Scientist: The target is a ferritin-like domain-containing protein from Bacillota, with this sequence: MWAYNTALNLIREALQSERNDELKFNYLIENAPTQEEKDIITTIRDDERLNRQWYRDIYKFYTNEEVENNNGGEFTEPDSFLDGIKSSIFESLFAMQRSRIIREGLPSRFIRDIVLRILTDEMKHATEYNYILSINSLNSNLG

The starting minibinder is: MPLTKEEMLEILRAKAREAKFSPEVFEFLKASVEANAGPDGILDAKLSNYVKFMIGFAGKEEINRNQ

A model of the two together, with the target as the first chain:
């Protein structure tokens, strides 16, 4: 079924971006101006690690294969913390839409509910990144 | 807390009996336990917490579905 194969390919893509995702989190956490922002971004990173474990287990369950780590291309550091936050908003929104397509292609109601949880996490993350963007604008104005 | 694969499988079996897991749910969770154990047969603390969370999540979903 094409939807099933599409879902598995998208899971594979999400897992193969792990190295670059982790490098970006390291950059954002290191460069966040306040402890509040560092804590939020760390929580997002931990959520993404959990979500990759769920995807890893789902992929292994259906294919009986591990996802091979490719280098995912070279990591390009964001031009600034704020540029990194802005791009992370849209990456979370893309990941939310990707999770919807993954969910639509998987046959198990239980596994579809796991992917729905991943989808809602990505909505939460996009909102959290927007909050960080907002408080950076506010802190600059109060400065 | 780290758990052995067998300790986690016992947790899974107990929850499966309690919540009456379908074969599909049981097989997925069993595969998750096996895939997340290291070569020494141990799930480290983070992986143990992850698998316990998933078993608990499945328990709630199966109880609701059966009622």

Colleague: All the structures and outcomes here are computed predictions, not laboratory measurements.

Scientist: The first design is Leu29→Phe, in the binder's second helix, where the leucine only grazes target Phe110. What happens?

Colleague: The edit is predicted to be very damaging, so the starting design remains our template, the best so far on which each edit is made. The binder can no longer be placed reliably, perhaps because the ring crowds its neighbours.

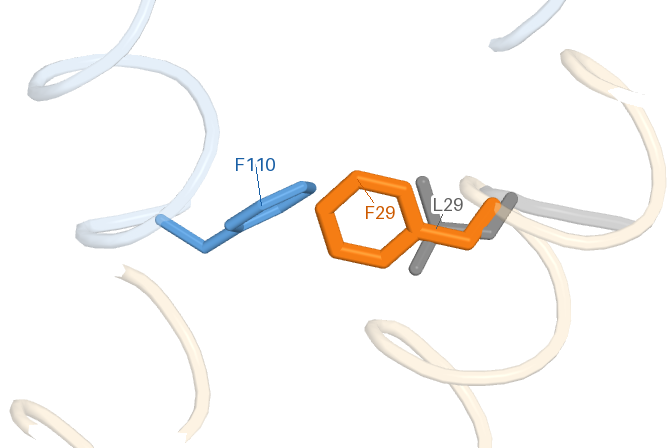
Leu29→Phe beside target Phe110, with the old side chain in gray, the new one in orange and target residues in blue. Dashes in these pictures mark polar contacts in a single prediction; only those that persist from model to model count as bonds in the text.

Scientist: Ala31, on the same helix, just brushes target Phe61. What about Ala31→Val?

Colleague: It is predicted to be tolerated, with no real gain, and the template stays. Valine rests against target Phe61, as binder Glu27 now does, but that extra contact seems to add little.

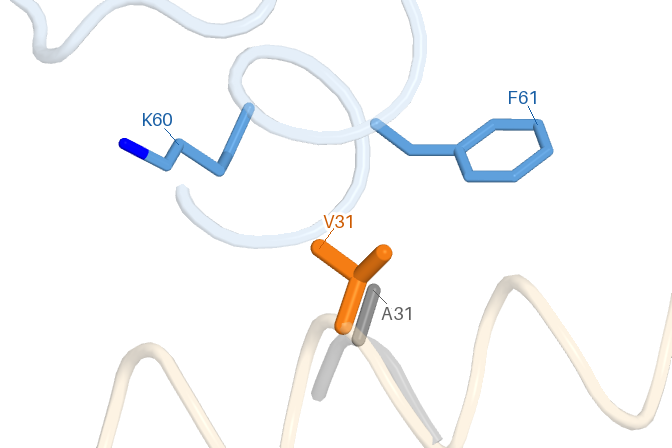
Ala31→Val near target Lys60 and Phe61.

Scientist: And Asn36→Asp? This second-helix asparagine hydrogen-bonds to target Gln53 and Asp57.

Colleague: That is predicted to be severely damaging and is dropped. No dependable binding arrangement emerges. Aspartate cannot donate the amide's hydrogen bonds, and its charge probably repels target Asp57.

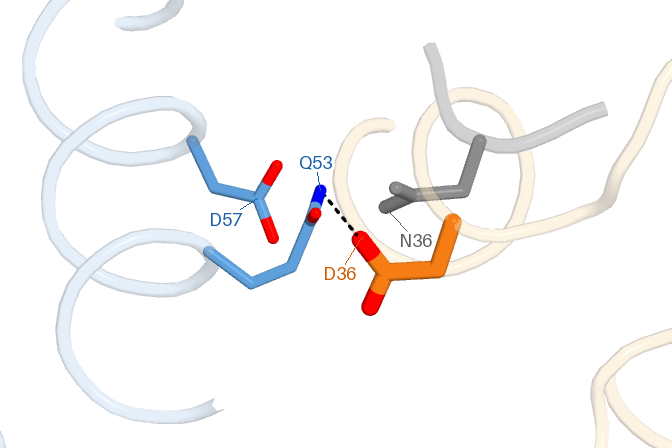
Asn36→Asp with target Gln53 and Asp57.

Scientist: In the third helix, binder Glu61 sits near target Asp113, another negative residue. How does Glu61→Lys fare?

Colleague: It is predicted to be advantageous, and this design becomes the template. Lysine lies against target Asp113 and forms a salt bridge with it. Turning repulsion into attraction likely explains the gain, although binder Ser32 loses its hydrogen bond to target Asp57.

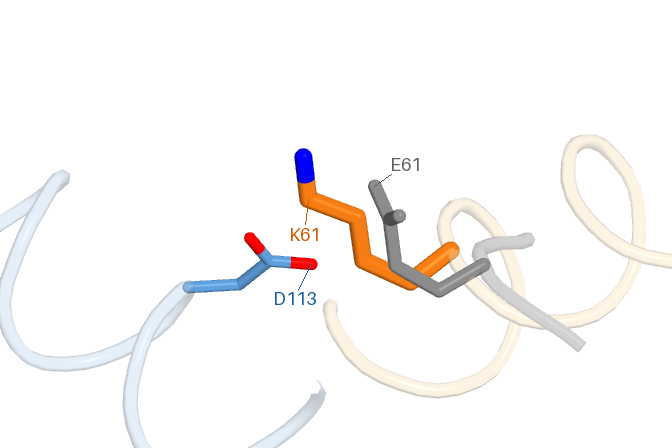
Glu61→Lys beside target Asp113.

Scientist: Phe28, in the second helix, nestles among target Asp57, Ile58, Phe61, Phe110, Ile111 and Ile114. What does Phe28→Ile do?

Colleague: This one is predicted to be highly damaging, so phenylalanine stays. The binder's position becomes uncertain. Isoleucine is hydrophobic too, but its shorter, branched shape probably cannot fill this largely nonpolar pocket.

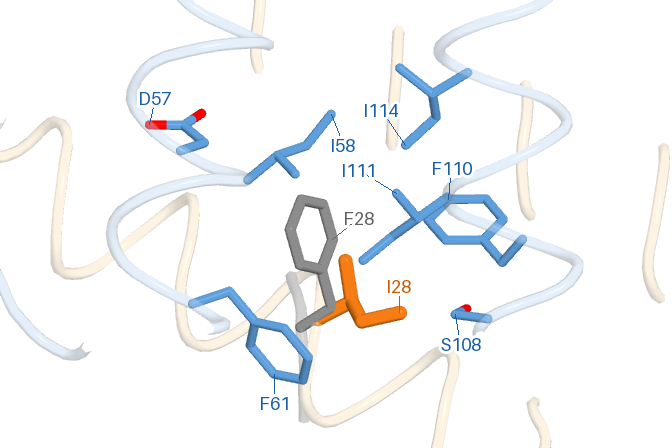
Phe28→Ile among target residues including Ile58, Phe61, Phe110, Ile111 and Ile114.

Scientist: Next is Phe57→Tyr in the third helix, where the ring touches target Phe110, Asp113 and Ile114.

Colleague: Tyrosine is predicted to be tolerated, about level with the template, and is not adopted. It contacts target Trp54 and Phe110, suggesting that either aromatic ring can cover this surface.

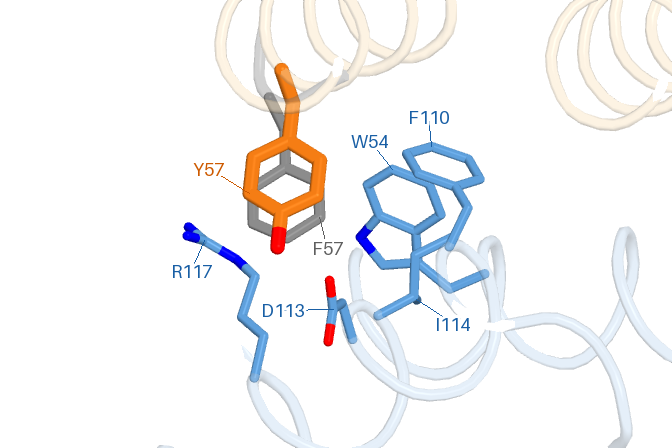
Phe57→Tyr with target Trp54, Phe110, Asp113, Ile114 and Arg117.

Scientist: Binder Met54, also in the third helix, leans on target Trp54. What comes of Met54→Gln?

Colleague: The edit is predicted to be strongly advantageous, and it joins Lys61 in the template. Glutamine keeps the tryptophan contact and adds a hydrogen bond to target Asp57, to which binder Ser32 also bonds again. Binder Lys46 is no longer close to the like-charged target Arg49. Better polar pairing apparently outweighs the losses: binder Asn36 gives up its bond to target Gln53, and binder Tyr50 its packing against target Trp54.

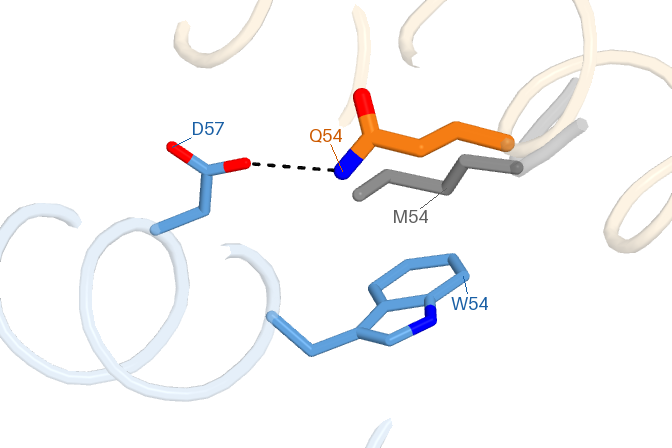
Met54→Gln with target Trp54 and Asp57.

Scientist: What about Ser32→Ala, at the second-helix serine that hydrogen-bonds to target Asp57?

Colleague: It is predicted to be very damaging, and serine is kept. Alanine still touches target Asp57 but has no hydroxyl to offer it. That bond seems important in this template, since regaining the one between binder Asn36 and target Gln53 does not compensate.

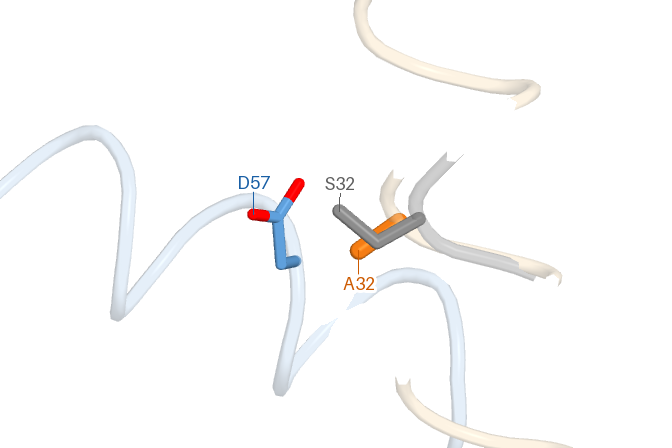
Ser32→Ala beside target Asp57.

Scientist: Back at Ala31, with its faint contact to target Phe61, how does Ala31→Thr do?

Colleague: Threonine is predicted to be tolerated but neutral, leaving the template unchanged. Like valine, it meets target Phe61 more fully, so this position appears to have spare room with little reward for filling it.

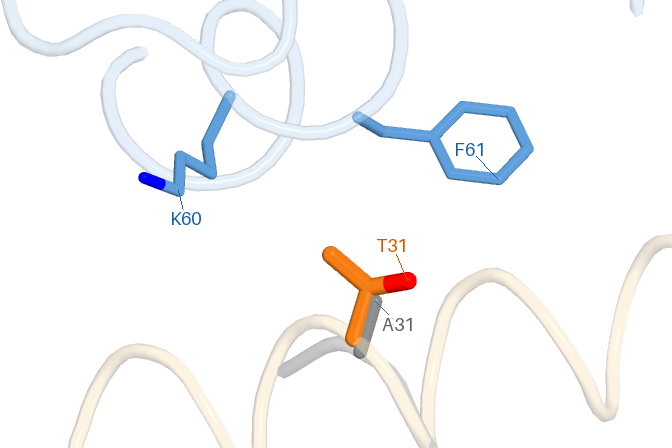
Ala31→Thr near target Lys60 and Phe61.

Scientist: Asp44 lies in a binder loop and has no consistent contact with the target. And Asp44→Ser?

Colleague: That is predicted to be tolerated, making essentially no difference, and is not carried forward. Serine makes no lasting contact either, as expected outside the interface.

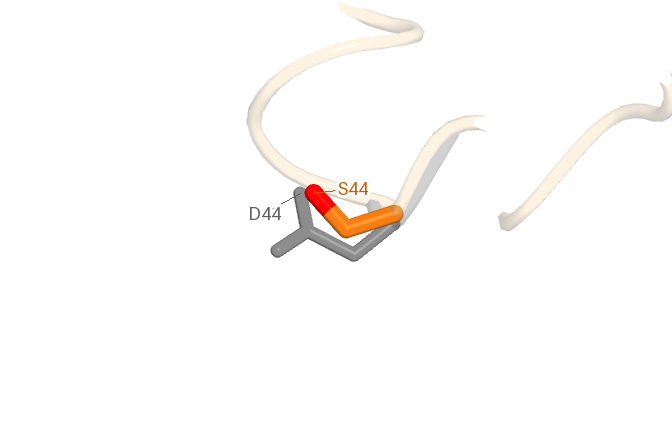
Asp44→Ser, with no target residue near enough to draw.

Scientist: How about Phe28→Leu, in the pocket lined by target Ile58, Phe61, Phe110 and their neighbours?

Colleague: Leucine is predicted to be severely damaging, so the template holds. The complex cannot be modelled with confidence. As with isoleucine, a smaller aliphatic group is probably a poor substitute for a broad, flat ring.

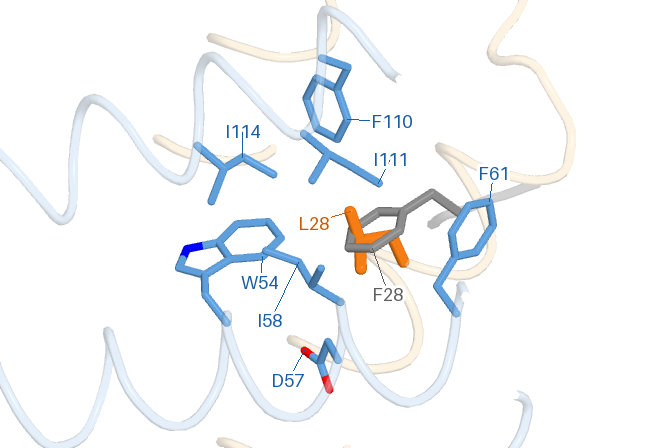
Phe28→Leu among target residues including Trp54, Ile58, Phe61, Phe110 and Ile114.

Scientist: And Phe28→Glu, replacing the same ring, which also touches target Asp57?

Colleague: It too is predicted to be highly damaging and is discarded. No trustworthy placement results. Glutamate would bury a charge among nonpolar side chains and next to an acid, both probably costly.

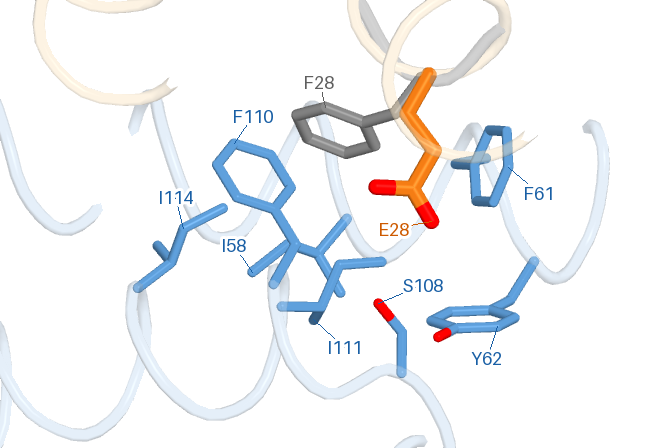
Phe28→Glu laid onto the template's pose, with target residues including Ile58, Phe61, Tyr62 and Phe110.

Scientist: Binder Gln54 touches target Trp54 and hydrogen-bonds to target Asp57. What happens with Gln54→Tyr?

Colleague: The swap is predicted to be very damaging, and glutamine remains. Where the binder sits is now unclear. A bulky, rigid ring may not fit a space that accepts flexible methionine and glutamine.

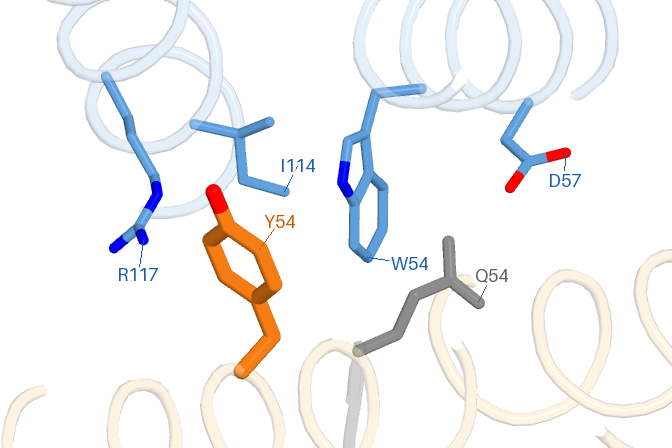
Gln54→Tyr with target Trp54, Asp57, Ile114 and Arg117.

Scientist: From those same contacts, what does Gln54→Lys give?

Colleague: Lysine is predicted to be tolerated, on a par with glutamine, which stays in the template. It forms a salt bridge with target Asp57, touches target Gln53 and Trp54, and hydrogen-bonds to that Gln53's side chain and backbone. Losses elsewhere may offset this: binder Glu24 stops resting against target Ser108, binder Asn36 loses its bond to target Asp57, and binder Tyr50 loses its bond to the target Gln53 backbone.

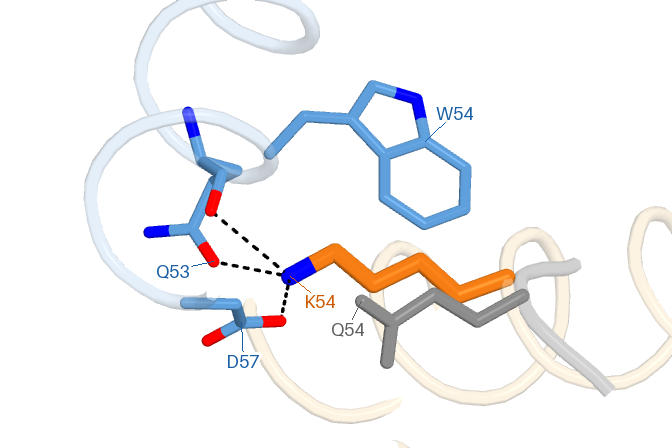
Gln54→Lys with target Gln53, Trp54 and Asp57.

Scientist: Binder Phe57 now lies against target Trp54, Phe110, Asp113 and Ile114. What about Phe57→Leu?

Colleague: That edit is predicted to be strongly damaging and is left out. The binder finds no convincing position. Since tyrosine is accepted here, the site probably needs the breadth of an aromatic ring.

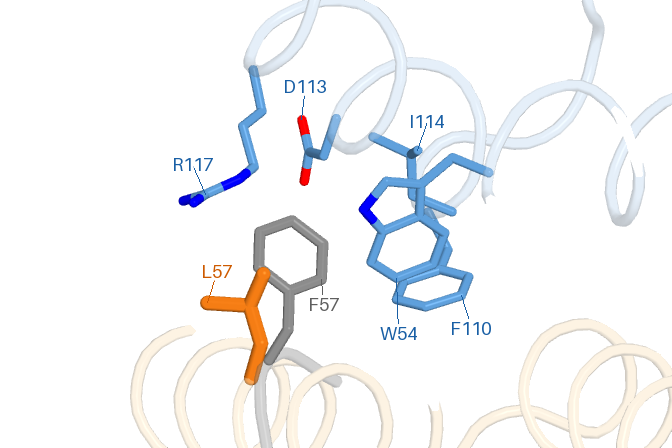
Phe57→Leu laid onto the template's pose, with target Trp54, Phe110, Asp113, Ile114 and Arg117.

Scientist: In the second helix, Val25 contacts target Phe110. How does Val25→Tyr turn out?

Colleague: It is predicted to be severely damaging, so valine is retained. No reliable complex is obtained, possibly because the much larger side chain keeps the helix from settling against the target.

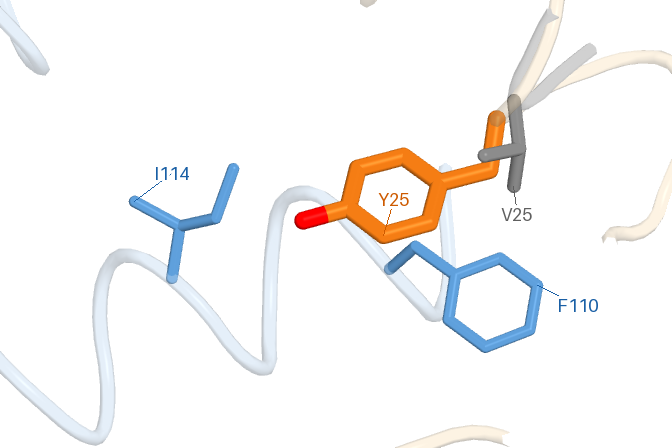
Val25→Tyr near target Phe110 and Ile114.

Scientist: Tyr50, in the third helix, touches target Leu50, Gln53 and Asp57. It hydrogen-bonds to that aspartate and to the backbone of target Gln53 and Trp54. What does Tyr50→Glu do?

Colleague: Glutamate is predicted to be very damaging, and tyrosine stays. The binder shifts, with Glu50 touching target Leu50 and Trp54 and forming a salt bridge with target Arg117. Binder Glu24 moves from target Ser108 to Phe61, and binder Phe53 leaves target Trp54. The new contacts, including binder Leu29 against target Phe110, apparently cannot replace tyrosine's combined packing and hydrogen bonding.

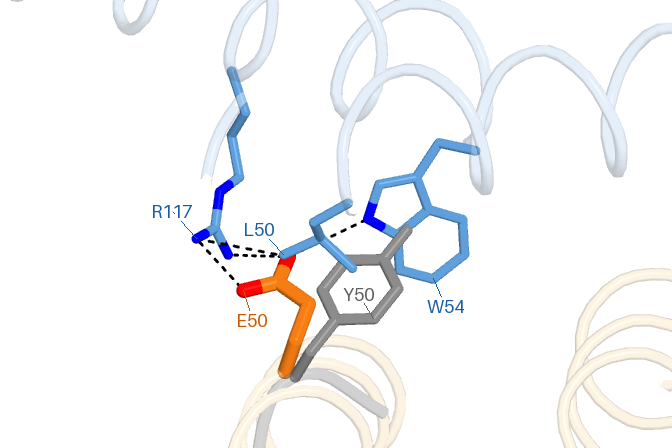
Tyr50→Glu, with the old binder laid onto the new pose, near target Leu50, Trp54 and Arg117.

Scientist: And Phe28→Tyr, where the ring sits between target Asp57, Ile58 and the rest of the pocket?

Colleague: It is predicted to be highly damaging and is not kept. Tyrosine still meets target Phe61, Phe110, Ile111 and Ile114, but loses Asp57 and Ile58. Binder Asn36 regains its bond to target Gln53 and binder Tyr50 its packing with target Trp54, without rescuing the design. The pocket probably accommodates the added hydroxyl poorly.

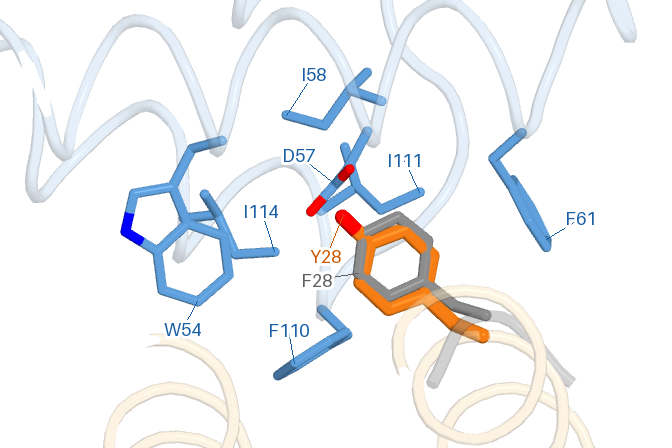
Phe28→Tyr among target residues including Asp57, Ile58, Phe61, Phe110 and Ile114.

Scientist: Which design is best overall?

Colleague: Glu61→Lys + Met54→Gln, which is predicted to be strongly advantageous over the start and has a confidently modelled interface. Its sequence is: MPLTKEEMLEILRAKAREAKFSPEVFEFLKASVEANAGPDGILDAKLSNYVKFQIGFAGKKEINRNQ

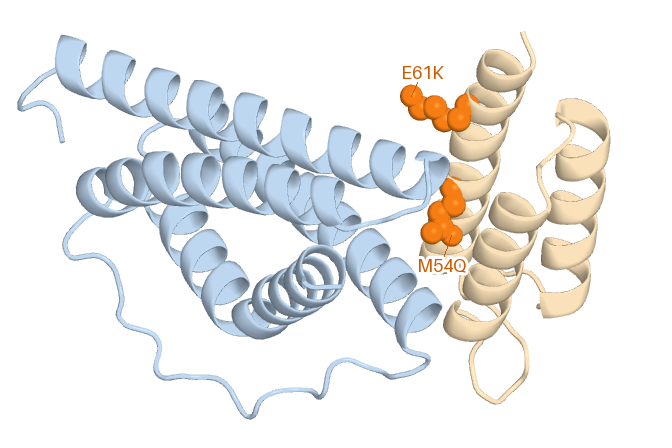
The whole final complex, with the target pale blue, the binder pale orange and the side chains from Glu61→Lys + Met54→Gln as orange spheres.

Scientist: So what does this target want from a binder?

Colleague: The predictions favor closely fitted rings on its hydrophobic surface. Binder position 28 prefers phenylalanine over isoleucine, leucine, glutamate and even tyrosine. Position 57 takes phenylalanine or tyrosine beside target Trp54 and Phe110, binder Tyr50 supplies both packing and hydrogen bonds, and compact Val25 suits the space by target Phe110.

They also favor partners for the target's acids. Binder Ser32, Asn36, Tyr50 and a flexible donor at 54, glutamine or lysine, surround target Asp57, while binder Lys61 pairs with target Asp113. Binder positions 31 and 44 look permissive for the edits tried. The changes to avoid in the binder are large rings at 25, 29 or 54, acids at 28, 36 or 50, loss of the ring at 28 or 57, and loss of the hydroxyl at 32.